Scientist: A lone tyrosine stands among the isoleucines, leucines and charged side chains of this site. It belongs to our target, a PIN domain-containing protein from Spirochaetales, and the binder is a 63-residue minibinder.

Target sequence: MIAYFDSSILLAILFNEERQDEAYSYWSDATTKVSSILLKIETIISLRRMYELNKKKLNSSWLSEKTKELDEYLAEINYRIIDEEMEQFIYLKKELSKCRSLDAIHIATALMYRENNNNENIKLYSFDNAMHELAVHYKFGTNKI

Starting binder: RRRRMSDEIQRAVVDKLREYIADGGGGDPDWAYRMLETMHRTVDDEELRQEIAELLDELREAA

Structure prediction before any mutation:
Amino acid sequence: MIAYFDSSILLAILFNEERQDEAYSYWSDATTKVSSILLKIETIISLRRMYELNKKKLNSSWLSEKTKELDEYLAEINYRIIDEEMEQFIYLKKELSKCRSLDAIHIATALMYRENNNNENIKLYSFDNAMHELAVHYKFGTNKI
Amino acid sequence: RRRRMSDEIQRAVVDKLREYIADGGGGDPDWAYRMLETMHRTVDDEELRQEIAELLDELREAA
């Protein structure tokens, strides 16, 4: 099955002891993993910020080890870049203007993947409340809140 | 009236790309360069277009 992931799922696999097993189960069940290139950007920025905020408590190998782990997950995903087609898609779906800016990119990307899947539904997994509400609104299969 | 995503969304994407590039880019910058070139052509906001041009110059010099 095809599943769209946002950064909250990958960050949960890496760092959220409470929800990491749940996040990994969604990851493992997907045979095809898709996202926006924003996922790569967001997760790499988050990892670097986490290191910088905590580096007095972390050894130098932590960043290299976590970067390697993150890169392995990122390599499994098929990405869509933000191009003119995406900009036009978001323009035509005026309701997306009510989203937070980057949420609009994620949901538009997921909608475009669903259209490219012959409008057969895909999963959209996110632990972010706003993204989950969008997934429910657009009738994606999704996780528990 | 332009048929592009809003200036607010464009700025948010450019701001994230700037942060990513400033932190060393994390690898191959080709997709970042291509996205910025596309947005340079499509944005209406002159200030944002200039910011994009500066980022493109930074990527060229780092190459």

Colleague: That tyrosine is the target's Y91. All the structures and outcomes here come from computation, and none is an experimental measurement. Each trial makes swaps in the template, meaning the best binder so far, and is judged against it.

Scientist: What happens with E19M, in the binder's first helix?

Colleague: It is predicted to be strongly deleterious. E19 rests against the target's I45 and forms a salt bridge with its R49. Methionine keeps the nonpolar contact but cannot pair with the arginine, which may explain the cost. The binder's M35 also loses touch with the target's I81.

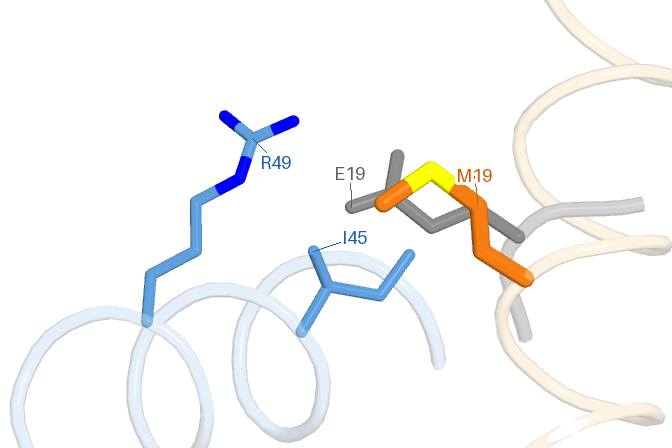
E19M beside the target's I45 and R49, with the old side chain gray, the new one orange and target residues blue. Only one of the repeated predictions is pictured each time, with dashes for its possible hydrogen bonds; a bond that most other predictions lack is treated as absent in the text.

Scientist: And E19R?

Colleague: This swap is predicted to be highly deleterious, and the binder has no reliable placement. A positive charge replaces the partner of the target's R49, so repulsion is plausible in this template, though there are no new contacts to check.

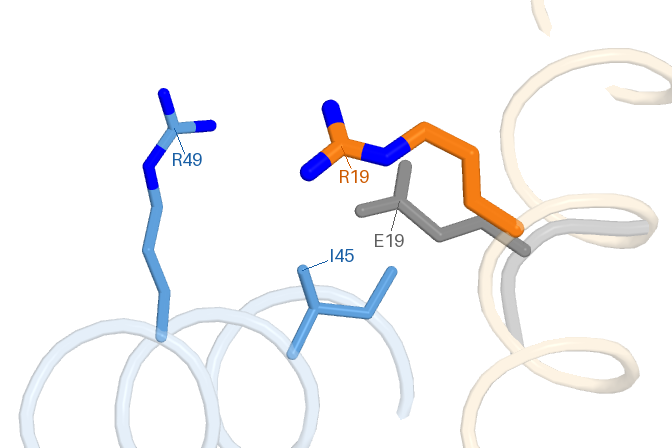
E19R with the target's I45 and R49.

Scientist: How does E19L/Y20H fare?

Colleague: The pair is predicted to be severely deleterious, with no trustworthy structure. Leucine cannot make the salt bridge, and histidine is smaller and more polar than Y20, which covers the target's I41, I44 and I45 and has a backbone hydrogen bond with its R48. Either swap could be responsible.

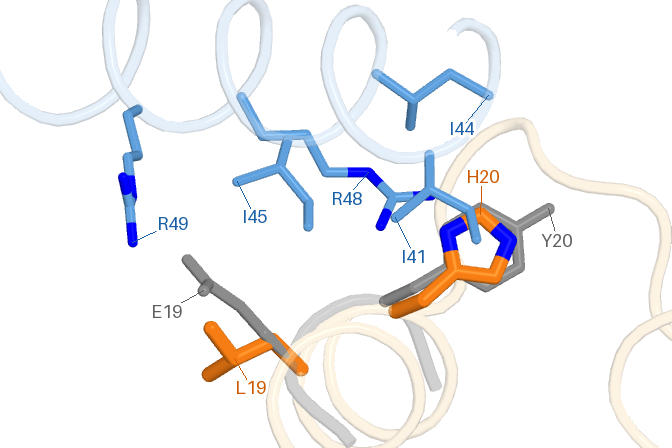
E19L/Y20H laid onto the earlier design's pose, with the target's I41, I44, I45, R48 and R49.

Scientist: What about G24A/R41Q?

Colleague: Together they are predicted to be strongly deleterious, and the binding position becomes uncertain. The binder's G24, in a loop, only grazes the target's R48, while its R41, in the second helix, forms a salt bridge with the target's E84. Alanine may restrict the loop and glutamine removes the charge, but the effects cannot be separated.

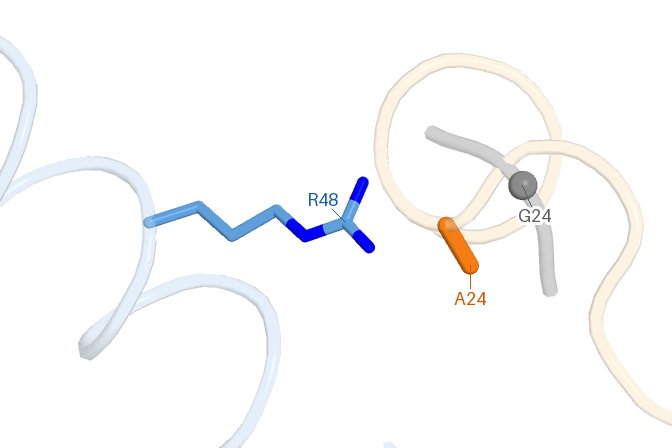
G24A near the target's R48.

Scientist: And R4L/Y20I?

Colleague: That combination is predicted to be deleterious. In the first helix, R4 brushes the target's E87 and Y91, whereas leucine finds no lasting partner. Isoleucine at 20 retains only the target's I41, giving up I44, I45 and the hydrogen bond with R48. Reduced coverage may matter, but the binder also sits differently, which clouds the explanation.

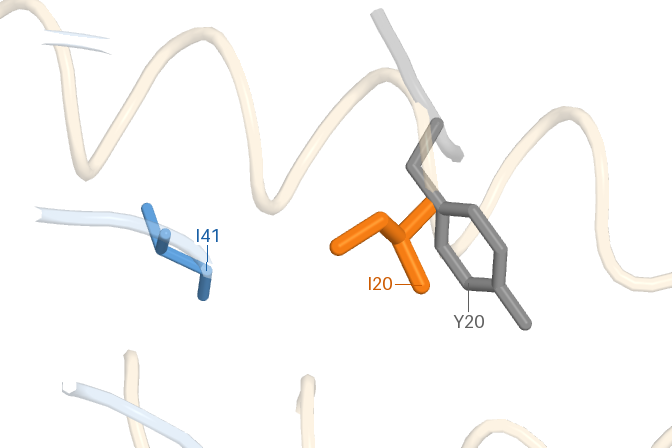
Y20I and the target's I41, with the old binder laid onto the new pose.

Scientist: What does D23I do?

Colleague: It is predicted to be beneficial and becomes the template. D23, in the first helix, lies against the target's R48 and shares a backbone hydrogen bond with it. Isoleucine preserves both and also reaches the target's I44 and I45. An acid might seem the natural neighbour for arginine, but this aspartate shows no salt bridge, and covering the nonpolar patch appears more useful.

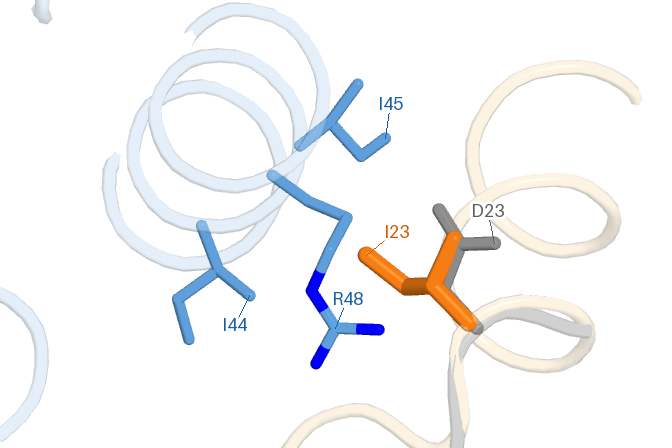
D23I with the target's I44, I45 and R48.

Scientist: With I23 in place, what comes of R2Q?

Colleague: The swap is predicted to be neutral. Neither side chain, at the start of the first helix, holds a lasting contact with the target, so removing the charge presumably matters little. The template stands.

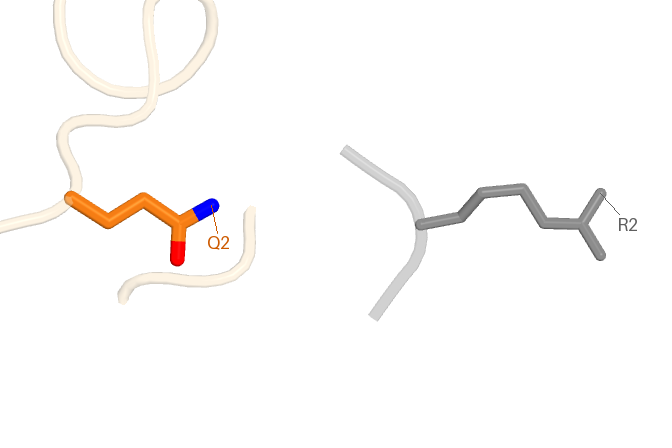
R2Q with the old binder laid onto the new pose and no target residue close enough to draw.

Scientist: And E8N/E19R?

Colleague: This pair is predicted to be neutral and is not kept. Position 8, in the first helix, skims the target's S101 either way. R19 stays against the target's I45 without the salt bridge to R49. Since E19R alone is so costly in the starting binder, I23 or N8 may be compensating, though the contacts do not settle which. The salt bridge is evidently dispensable in some settings.

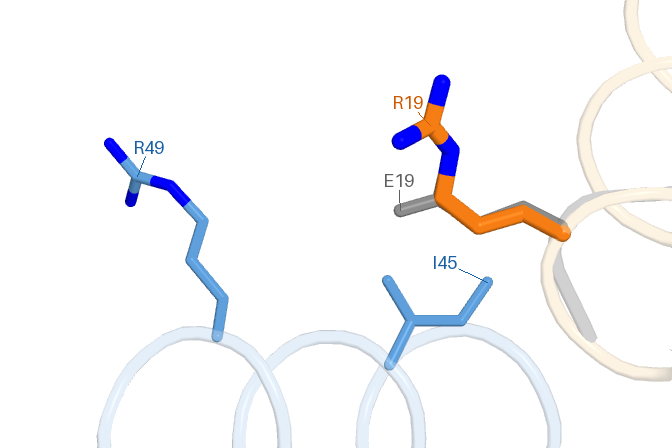
E19R with the target's I45 and R49.

Scientist: What is the effect of L17A?

Colleague: Alanine here is predicted to be deleterious. L17 extends from the first helix to the target's I41, and a methyl group falls short, probably leaving a gap in the nonpolar interface. The binder's M35 also comes away from the target's I81.

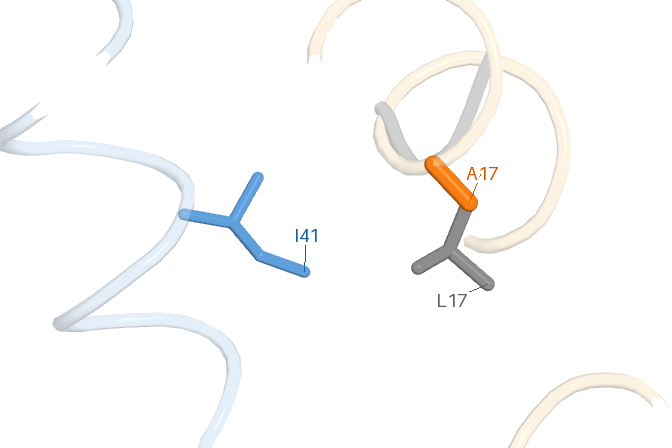
L17A beside the target's I41.

Scientist: How about M5E?

Colleague: That is predicted to be very deleterious. M5, early in the first helix, nestles against the target's E87, I90 and I105, while glutamate meets only S97. A negative charge probably suits neither the isoleucines nor the nearby acid. The binder's R2 and I9 pick up the target's Y91 and I90, but its A12, V13 and M35 lose L102, I105 and I81, respectively.

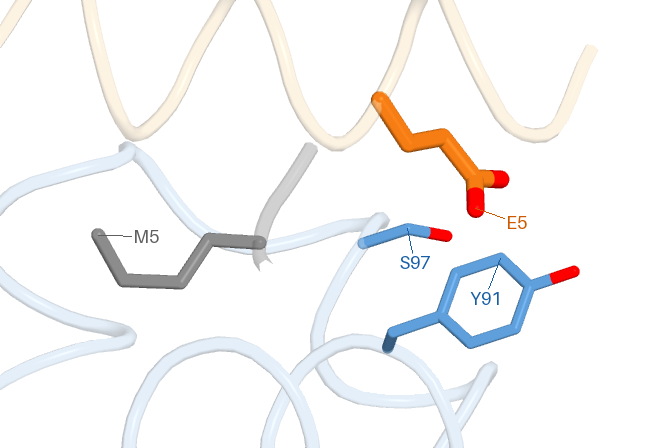
M5E with the target's Y91 and S97, the old binder laid onto the new pose.

Scientist: And E19I/I23P?

Colleague: These swaps are predicted to be strongly deleterious. I19 keeps the target's I45 and gains a backbone hydrogen bond with R48, but lacks the bridge to R49. P23 gives up all of isoleucine's contacts, and proline, having no backbone amide hydrogen, may distort the helix. The binder's V13, M35 and T38 lose contacts too. Neither swap can be blamed alone.

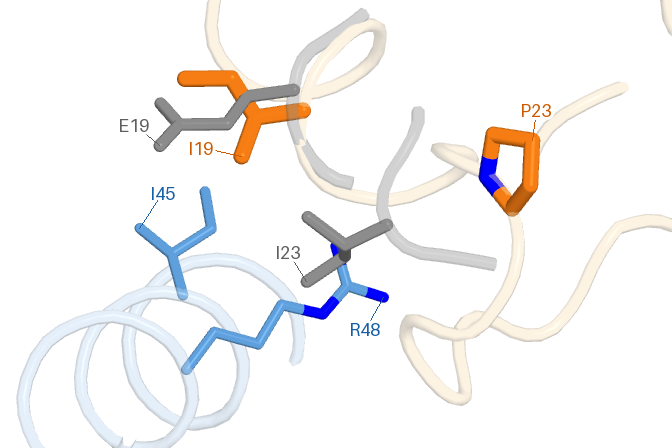
E19I/I23P with the target's I45 and R48, the old binder laid onto the new pose.

Scientist: What happens with I23Y/M35F?

Colleague: The result is predicted to be deleterious. Y23 still touches the target's I45 and R48 but loses I44 and the backbone hydrogen bond. In the second helix, M35 spans the target's I37, I81 and I82, whereas phenylalanine meets only I82. The binder's Q10 loses its hydrogen bond to the target's E87, and its T38 leaves D83 and E84. One or both rigid rings may fit poorly.

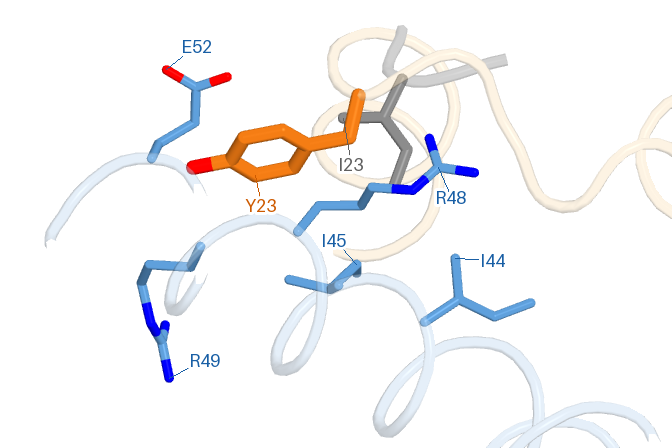
I23Y with the target's I44, I45, R48, R49 and E52.

Scientist: And R4M/Y20G?

Colleague: On balance, the pair is predicted to be deleterious. M4 settles against the target's E84, E87 and Q88, more contact than arginine makes, and the binder's M5 gains a backbone hydrogen bond with E87. But Y20 covers the target's I41 and I44 in this template, and glycine merely skims I41 and I45. The binder's I23 also loses I44, and its T42 no longer leans on E87. Losing the ring may outweigh the gains, although neither swap is isolated.

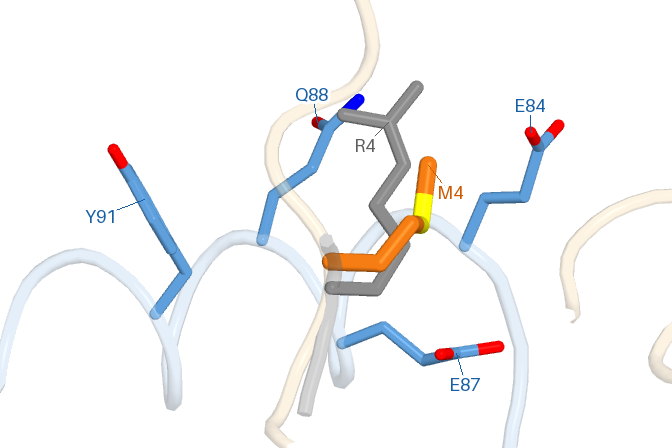
R4M with the target's E84, E87, Q88 and Y91.

Scientist: What does S6L/M39F give?

Colleague: It is predicted to be beneficial, and both swaps join I23 in the template. S6, in the first helix, has no persistent partner, while leucine reaches the target's E87. M39, in the second, only brushes E87, while phenylalanine lies against both it and the target's I82. The binder's M5 trades E87 for L96 and S97, and its R2 meets Y91. The bulkier side chains probably fill space around I82 and the carbon stem of E87, but the credit belongs to the pair.

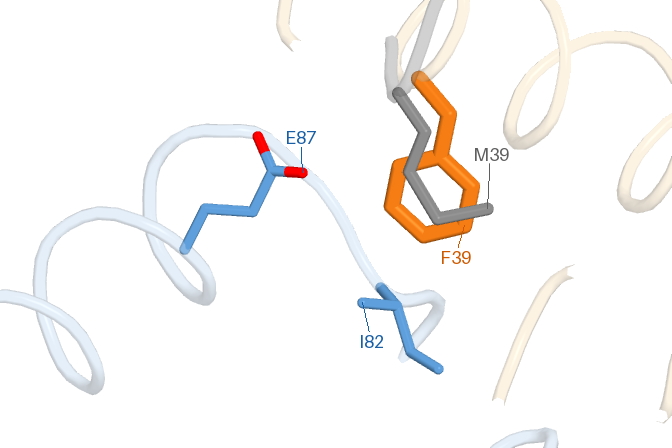
M39F with the target's I82 and E87.

Scientist: What about R2Q on this template?

Colleague: It is again predicted to be neutral, so R2 stays. Glutamine preserves the contact with the target's Y91 and adds K94, while the binder's I9 gains A104. These additions seem to count for little.

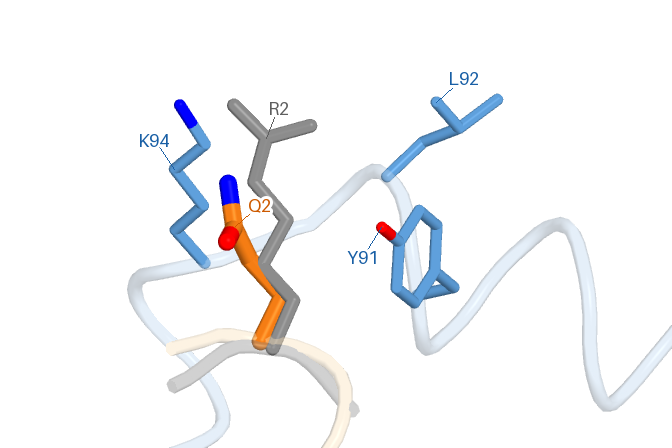
R2Q with the target's Y91, L92 and K94.

Scientist: And I9L?

Colleague: Leucine is predicted to be neutral and is not adopted. I9, in the first helix, touches the target's S101 and I105. L9 keeps I105, adds I90 and meets S101 through a backbone hydrogen bond. Similar size and nonpolar character probably let either serve.

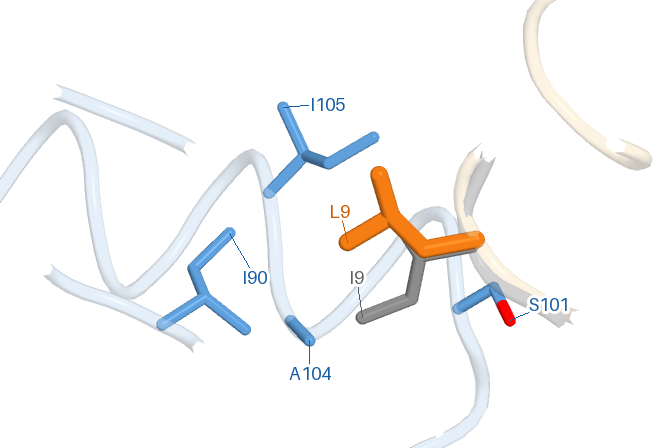
I9L with the target's I90, S101, A104 and I105.

Scientist: Which design comes out best overall?

Colleague: The one carrying S6L/D23I/M39F. It is predicted to be far better than the start, with a confidently modelled interface.

Final binder: RRRRMLDEIQRAVVDKLREYIAIGGGGDPDWAYRMLETFHRTVDDEELRQEIAELLDELREAA

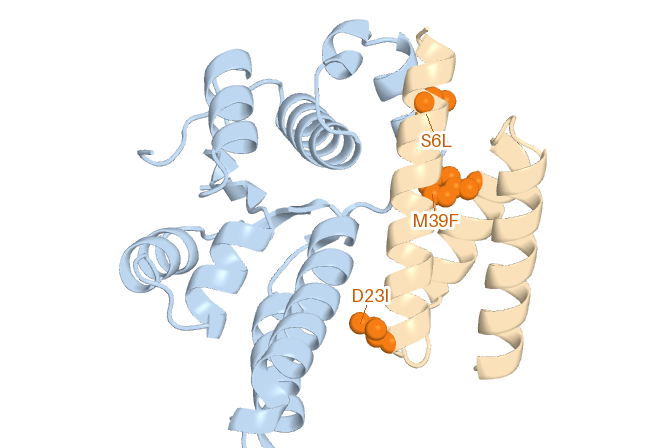
The final complex, with the target pale blue, the binder pale orange and side chains that differ from the start as orange spheres.

Scientist: So what does this target want from a binder?

Colleague: The predictions favor broad nonpolar coverage. Over the target's I41, I44 and I45, that means the binder's L17, Y20 and I23, with W31 and M35 extending toward I37 and I81. They also favor methionine at binder position 5 near the target's I90, isoleucine or leucine at 9 against I105, and L6 with F39 around I82 and E87.

Polar partners complete the modelled interface. The binder's Q10 and T42 hydrogen-bond to the target's E87, R41 pairs with E84, and E19 pairs with R49, a bridge that is safer to keep though not always needed. Binder position 2 accepts arginine or glutamine.

The predictions argue against an acid at binder position 5 or alanine at 17. With less certainty, because those swaps come in pairs, they also discourage smaller side chains at 20, proline or tyrosine at 23, phenylalanine at 35, and G24A with R41Q.